The target is a bacterial transposase of the IS3/IS911 family.

Target sequence: MAKKLSTEEKMAIILEGLRREKSVSQICREHGISQAQYYKWRDRFLEGAKEGLENGKKSRVKQLEEKIEELQKVIGKQTIVIETLKKTVVHPGNGK

Starting binder sequence: NILRAFRASLLEIVDPEDDIGTAFIQVAILREFADEAYQQARHLEEHGASPETIEFVRETADILDRIADRVIDRIERKLRERASQ

This is the structural model for those sequences.
């Protein structure tokens, strides 16, 4: 066994990936873990955090999602014409 | 101007969050949507969209990324405090 797995160390490693200054591949190499292990830790941590949310904590995640959804609508308006042209290239089964 | 208002609203939501788990979720959301916005901007550029449209979408992605960075800085500070006792 090459690596101790404290919760704080795992969180710091996940955060390195979210900062995006190094590739996940480089982070994993430096810490002696596999990419599969990194993604499993990240996904498990995020899922656990979501499951642990109570009504009060959920409201700030929900508020963030709602604000980003509003922003996505603004982006959609700016890109409507381009999205139409884009659909002729690729998209099967988009709503019709 | 509209993007400045969105930035302010996002900060009002993320800045008071003191639960590390919730803050990680917020970062993941911000990064995911920033990635989508950067990819959209790249696609728009490749297809000859107006510079104004490309810049709007790119600036949106930058805002989301910078807010994610801000939350990450806060999480890192909390983690260092735990490590130092």
């Amino acid at each position: 066994m090459a690596k101790k797995l404290s919760t704080e160390e795992k969180m710091a490693i996940i955060l390195e990936g979210l900062r995006r200054e190094k590739s996940v591949s480089q982070i994993c190499r430096e810490h002696g873990i596999s990419q599969a292990q990194y993604y499993k830790w990240r996904d498990r941590f995020l899922e656990g955090a979501k499951e642990g949310l109570e009504n009060g904590k959920k409201s700030r995640v929900k508020q963030l999602e709602e604000k980003i959804e509003e922003l996505q609508k603004v982006i959609g308006k700016q890109t409507i014409v381009i999205e139409t042209l884009k659909k002729t290239v690729v998209h099967p089964g988009n709503g019709k | 101007n509209i993007l400045r208002a969105f930035r302010a609203s996002l900060l009002e939501i993320v800045d008071p969050e003191d639960d590390i788990g919730t803050a990680f979720i917020q970062v993941a959301i911000l990064r995911e949507f920033a990635d989508e916005a950067y990819q959209q901007a790249r696609h728009l550029e490749e297809h000859g969209a107006s510079p104004e449209t490309i810049e709007f979408v790119r600036e949106t992605a930058d805002i989301l990324d910078r807010i994610a960075d801000r939350v990450i800085d806060r999480i890192e500070r909390k983690l260092r405090e735990r490590a130092s006792q």

All structures and outcomes here are computed rather than measured, with each change judged where the two proteins meet.

## Variant 1

Q: How does changing the binder's glutamate 76 to tryptophan alter the way it recognises the target?

A: Predicted recognition worsens. Glu76, in the binder's third helix, rests against target Leu15 and forms a salt bridge with target Arg19. Tryptophan keeps the leucine contact but has no charge to offer the arginine, which probably explains the loss. The starting design remains the running best.

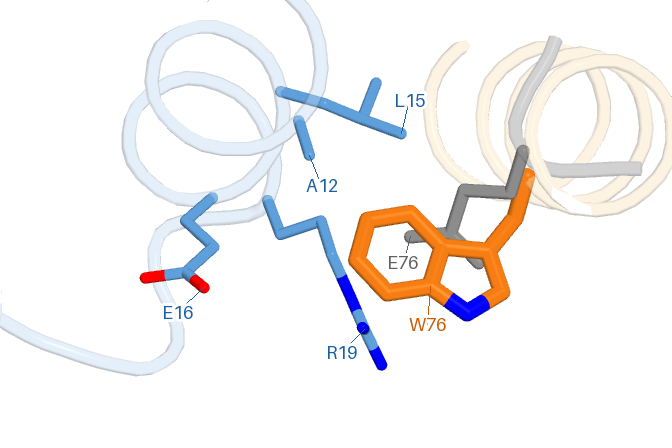
Glutamate 76 to tryptophan near target Leu15 and Arg19, with the old side chain gray, the new one orange and target residues blue. In every panel, a dashed line is a polar contact in that particular model; only those that persist from model to model count as bonds in the text.

## Variant 2

Q: Is phenylalanine 33 to tyrosine affinity-enhancing, affinity-reducing or affinity-neutral?

A: Affinity-neutral, by prediction. Either ring, projecting from the binder's second helix, lies against target Ile68 and Gln72. The added hydroxyl makes a hydrogen bond to target Glu69, but may gain little by trading water for that partner. The change is not kept.

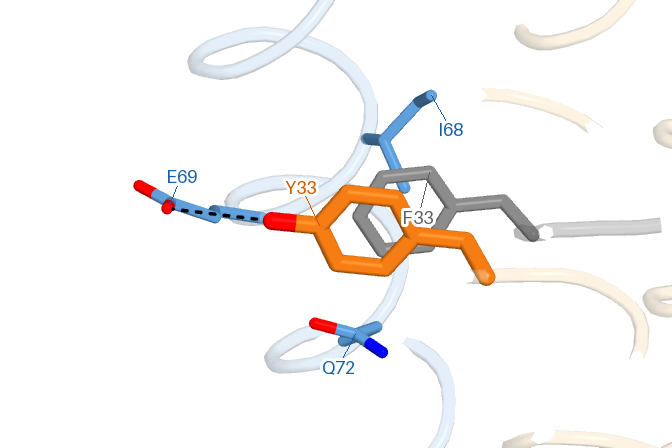
Phenylalanine 33 to tyrosine, with target Ile68, Glu69 and Gln72.

## Variant 3

Q: For alanine 37 to phenylalanine, in which direction does binding move, if at all?

A: Upward: predicted binding improves. Ala37, in the binder's second helix, has no lasting contact with the target, whereas phenylalanine reaches target Ile68, Gln72 and Ile75. The ring appears to cover a largely hydrophobic patch that a methyl group is too short to reach. This variant becomes the running best.

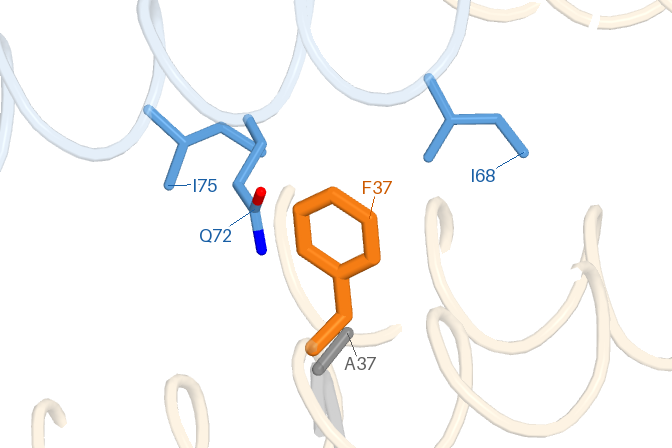
Alanine 37 to phenylalanine, with target Ile68, Gln72 and Ile75.

## Variant 4

Q: Would alanine 49 to glycine help or hurt the interaction?

A: Neither, according to the prediction. Ala49, in a binder loop, only grazes target Lys86. Glycine loses that contact, and neighbouring Gly48 loses a backbone hydrogen bond to the same lysine, suggesting that these peripheral contacts add little. Alanine stays.

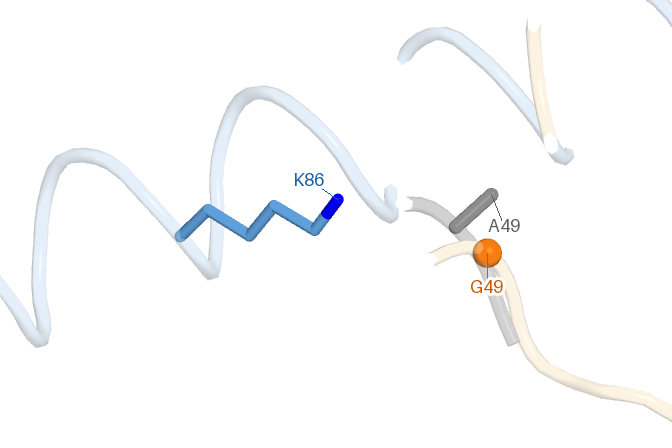
Alanine 49 to glycine, with target Lys86.

## Variant 5

Q: How do valine 27 to alanine and aspartate 73 to glutamate together alter recognition?

A: Modelled recognition worsens. In the binder's second helix, Val27 touches target Leu18, which alanine no longer reaches. In its third helix, either acid at position 73 forms a salt bridge with target Arg19. The lost hydrophobic contact is a plausible cause, though the changes are not tested apart. Neither is kept.

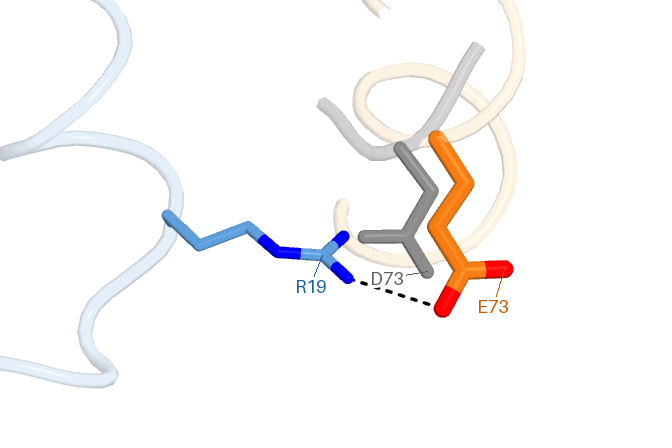
Aspartate 73 to glutamate, with target Arg19.

## Variant 6

Q: Does arginine 42 to lysine enhance affinity, reduce it or leave it alone?

A: It is predicted to be affinity-neutral. Neither side chain at this position in the binder's second helix holds a contact with the target, and the positive charge is conserved, so little effect is unsurprising. The running best is unchanged.

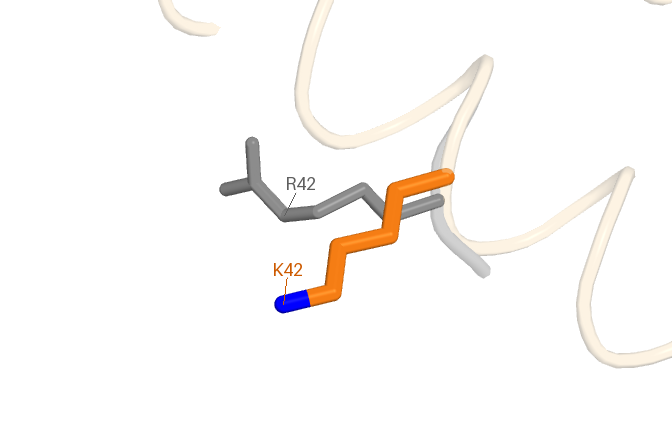
Arginine 42 to lysine, with no target residue close enough to draw.

## Variant 7

Q: Which way, if any, does binding move with leucine 3 to phenylalanine, aspartate 18 to glutamate and alanine 28 to serine?

A: Upward: computed binding improves. Ser28, in the binder's second helix, meets target Leu46, which alanine did not consistently do. However, Phe3 in the first helix gives up a faint contact with target Leu71, and Glu18 in the following loop loses the salt bridge to target Lys57. These contacts do not readily explain the gain, and no single change can be credited. All three enter the running best.

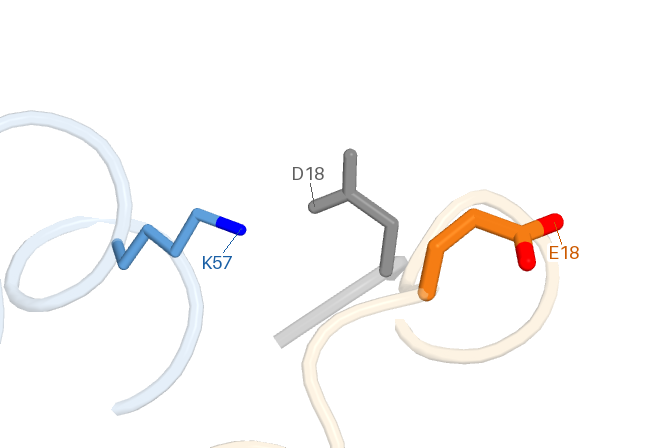
Aspartate 18 to glutamate, with target Lys57.

## Variant 8

Q: Would phenylalanine 56 to tyrosine with arginine 82 to tyrosine help or hurt?

A: Hurt, the prediction says. Both sit in the binder's third helix. Tyr56 keeps the phenylalanine's contacts with target Ile75 and Gln78. Tyr82 still touches target Glu8 but cannot form arginine's salt bridge. That lost pairing may contribute, although a cost from the hydroxyl at 56 cannot be excluded. Both changes are dropped.

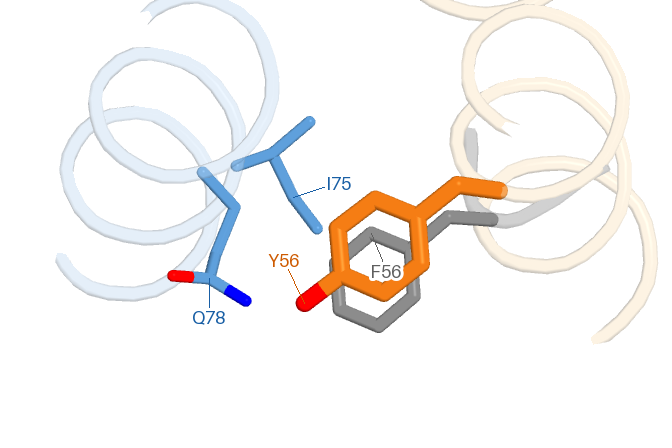
Phenylalanine 56 to tyrosine, with target Ile75 and Gln78.

## Variant 9

Q: What does changing the binder's isoleucine 75 to glutamate do to recognition?

A: Recognition is predicted to worsen. This third-helix position lies against target Leu15 before and after. The likely problem is chemical: a carboxylate gives up favourable contact with water to sit beside a leucine that cannot compensate it. Isoleucine stays.

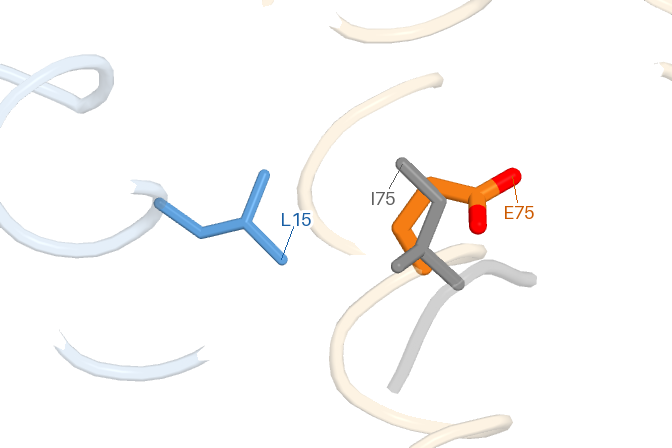
Isoleucine 75 to glutamate, with target Leu15.

## Variant 10

Q: Is the combination of glutamate 17 to lysine, phenylalanine 24 to lysine and glutamate 76 to methionine affinity-enhancing, affinity-reducing or affinity-neutral?

A: Strongly affinity-reducing, by prediction, and no reliable bound arrangement emerges. In the running best, the binder's Phe24 nestles among target Met11, Ile14, Leu15, Leu18 and Phe45, its Glu76 pairs with target Arg19, and its loop residue Glu17 has no lasting partner. A charge in that hydrophobic cluster and a missing salt bridge could both be costly, but their shares are unknown. Nothing is carried forward.

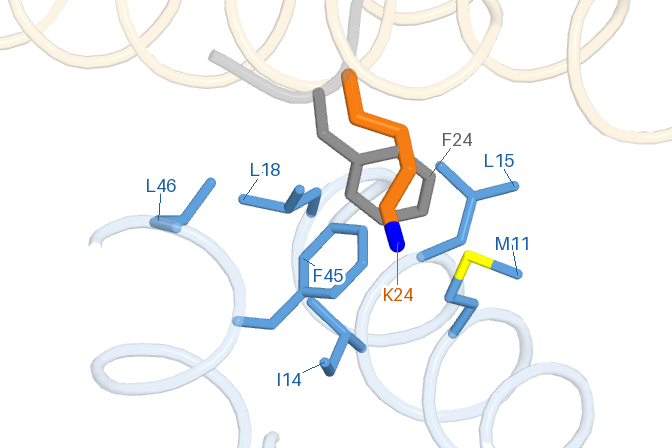
Phenylalanine 24 to lysine, laid onto the earlier design's pose, with target Met11, Ile14, Leu15, Leu18, Phe45 and Leu46.

## Variant 11

Q: For isoleucine 29 to tyrosine, what is the direction of any change in binding?

A: Downward: predicted binding deteriorates. Ile29, in the binder's second helix, sits against target Leu64 and Glu65. Tyrosine keeps the glutamate contact but exchanges Leu64 for target Val61. A compact hydrophobic side chain seems to fit here better than a long ring with a polar tip. Isoleucine stays.

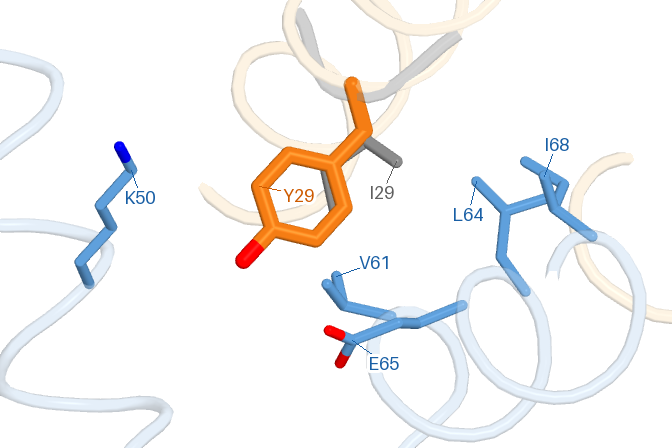
Isoleucine 29 to tyrosine, with target Val61, Leu64 and Glu65 among the residues drawn.

## Variant 12

Q: Would isoleucine 13 to glutamine, isoleucine 29 to glutamine and glutamine 40 to glycine help or hurt?

A: They are predicted to hurt badly. In the binder's first helix, Gln13 keeps target Lys67 but loses target Gln63 and Leu64. In its second, Gln29 only brushes target Val61, Leu64 and Glu65, while Gly40 gives up a slight contact with target Ile75. Stripping hydrophobic cover from Leu64 may be costly, and glycine may also weaken the helix. The running best stands.

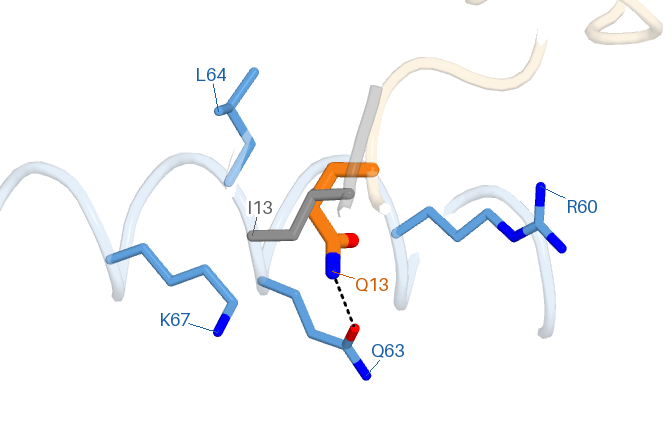
Isoleucine 13 to glutamine, with target Arg60, Gln63, Leu64 and Lys67.

## Variant 13

Q: How do isoleucine 13 to phenylalanine and valine 27 to isoleucine affect recognition?

A: Predicted recognition worsens sharply. The binder's Phe13 still meets target Gln63, Leu64 and Lys67, and its Ile27 still meets target Leu18, though its Ile29 loses target Leu64. So small a shift in contacts hardly explains the drop. One or both larger side chains may crowd an already close fit. Neither is kept.

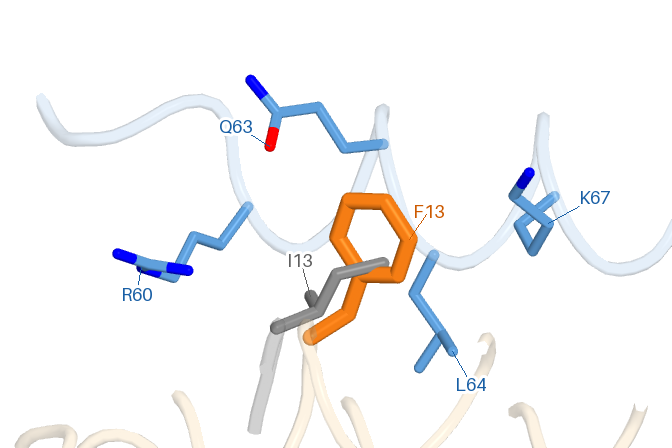
Isoleucine 13 to phenylalanine, with target Arg60, Gln63, Leu64 and Lys67.

## Variant 14

Q: Does alanine 49 to glutamate count as affinity-enhancing, affinity-reducing or affinity-neutral?

A: Affinity-reducing, as modelled. In the running best, this binder loop alanine lightly contacts target Glu83. Glutamate brings a negative charge close to that acid. Repulsion would explain why the position tolerates uncharged glycine yet suffers here. Alanine stays.

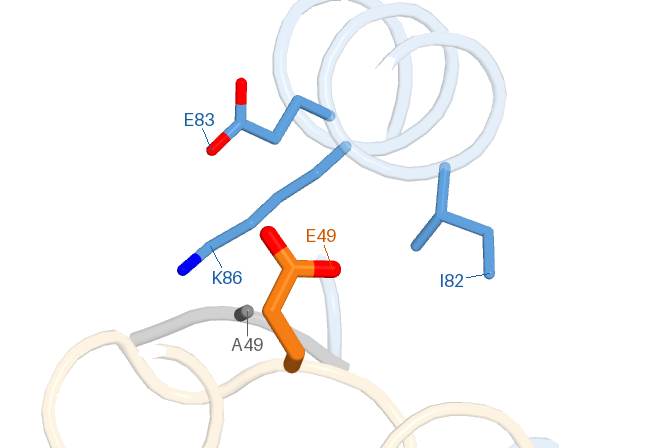
Alanine 49 to glutamate, with target Ile82, Glu83 and Lys86.

## Variant 15

Q: In which direction, if any, do phenylalanine 3 to leucine and glutamine 26 to tyrosine move binding?

A: Upward: binding is predicted to improve. The binder's restored Leu3 again grazes target Leu71. In its second helix, Tyr26 keeps glutamine's contact with target Leu64 and adds target Val61, a hydrophobic pair well suited to a ring. The binder's Phe6 and Leu10 also regain target Ile68. Either change could contribute, and both enter the running best.

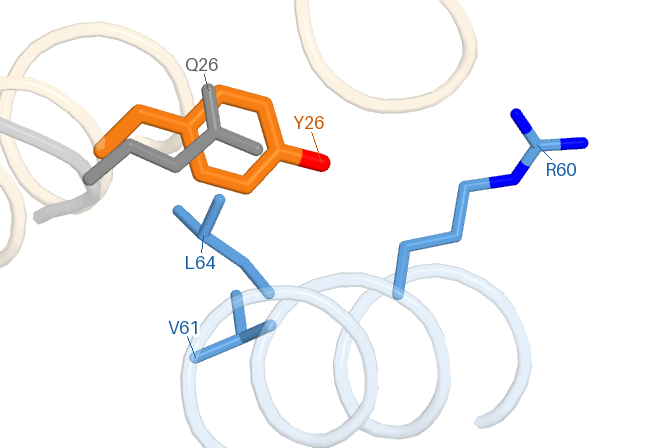
Glutamine 26 to tyrosine, with target Arg60, Val61 and Leu64.

## Variant 16

Q: Would glycine 21 to aspartate with glutamate 76 to isoleucine help or hurt?

A: Hurt, and by a large predicted margin. The binder's Gly21, early in its second helix, skims target Phe45 and Ala49, and aspartate puts a charge against that nonpolar alanine. Ile76 touches target Arg19 but loses both the salt bridge and the contact with target Leu15. The missing bridge echoes the other replacements at 76, though Asp21 may add its own cost. Both are dropped.

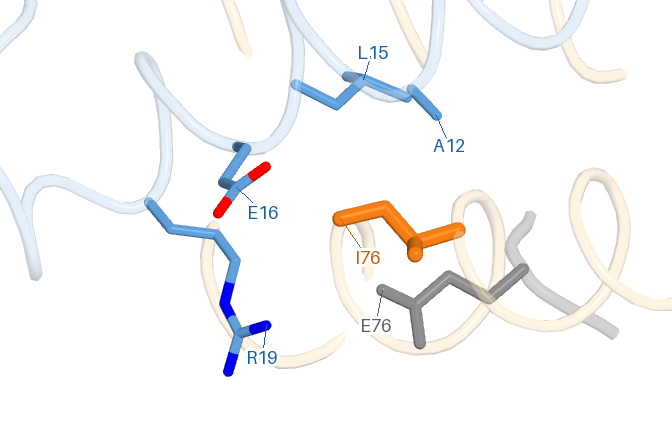
Glutamate 76 to isoleucine, with target Ala12, Leu15, Glu16 and Arg19.

## Variant 17

Q: How do glutamate 17 to lysine and phenylalanine 37 to leucine alter recognition?

A: Computed recognition worsens. In the running best, the binder's Glu17 forms a salt bridge with target Lys57, which lysine cannot do. Leu37 keeps target Ile75 but loses target Ile68 and Gln72. This fits the earlier benefit of a ring at 37, although the charge reversal may matter too. The running best stands.

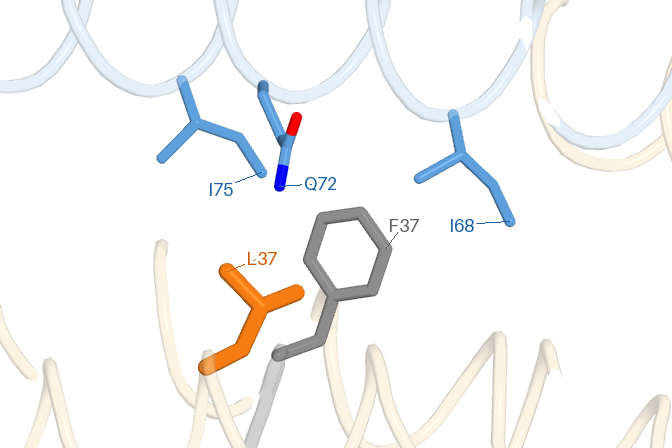
Phenylalanine 37 to leucine, with target Ile68, Gln72 and Ile75.

## Variant 18

Q: Are arginine 31 to alanine and aspartate 73 to glutamate, taken together, affinity-enhancing, affinity-reducing or affinity-neutral?

A: Affinity-neutral, by prediction. The binder's Arg31, in its second helix, donates hydrogen bonds to the backbone of target Leu18 and Arg19, but sits near the like charge of target Arg20. Alanine removes both features and only skims Leu18. Glu73 retains just a slight contact with Arg19 in place of the salt bridge. Relief of repulsion may offset the lost bonds. Neither change is kept.

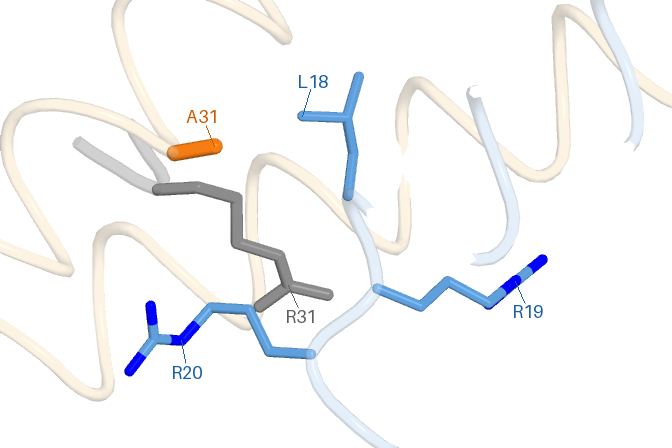
Arginine 31 to alanine, with target Leu18, Arg19 and Arg20.

## The resulting design

The best design overall is variant 15, predicted to bind far better than the start, with a confidently modelled interface. It carries aspartate 18 to glutamate, glutamine 26 to tyrosine, alanine 28 to serine and alanine 37 to phenylalanine.

Final binder sequence: NILRAFRASLLEIVDPEEDIGTAFIYVSILREFADEFYQQARHLEEHGASPETIEFVRETADILDRIADRVIDRIERKLRERASQ

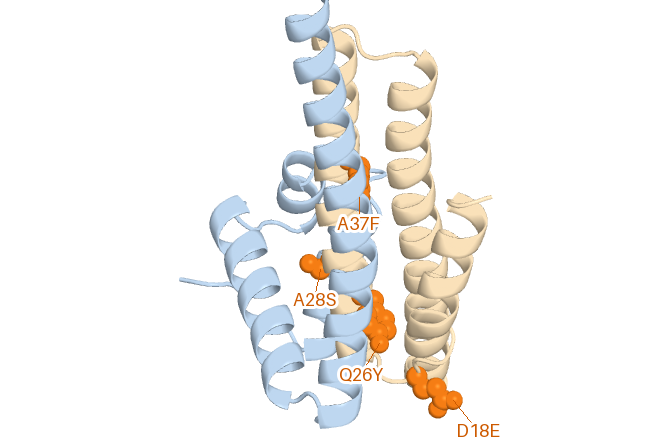
The final complex, with the target pale blue, the binder pale orange and side chains that differ from the start as orange spheres.

## What the target wants

The predictions favor hydrophobic cover over two target surfaces. Around target Met11, Leu15 and Leu18, the binder supplies Phe24, Val27, Ile72 and Ile75. Along the target helix from Val61 to Ile75, it supplies Ile13, Tyr26, Ile29, Phe33 and Phe37. The ring at 37 is the only gain traced to a single change. Size seems to matter too: no replacement for the compact side chains at binder positions 13, 27 and 29 gives an improved variant, though most come with other changes.

Beside these surfaces, the predictions favor complementary charge, most clearly the binder's Glu76 against target Arg19. Its Glu17 against target Lys57 and Arg82 against target Glu8 have less direct support. They disfavor charges against hydrophobic target residues, as at binder position 75 and probably 24, and an acid at binder position 49 near target Glu83. Conservative swaps at binder positions 33 and 42 make little predicted difference.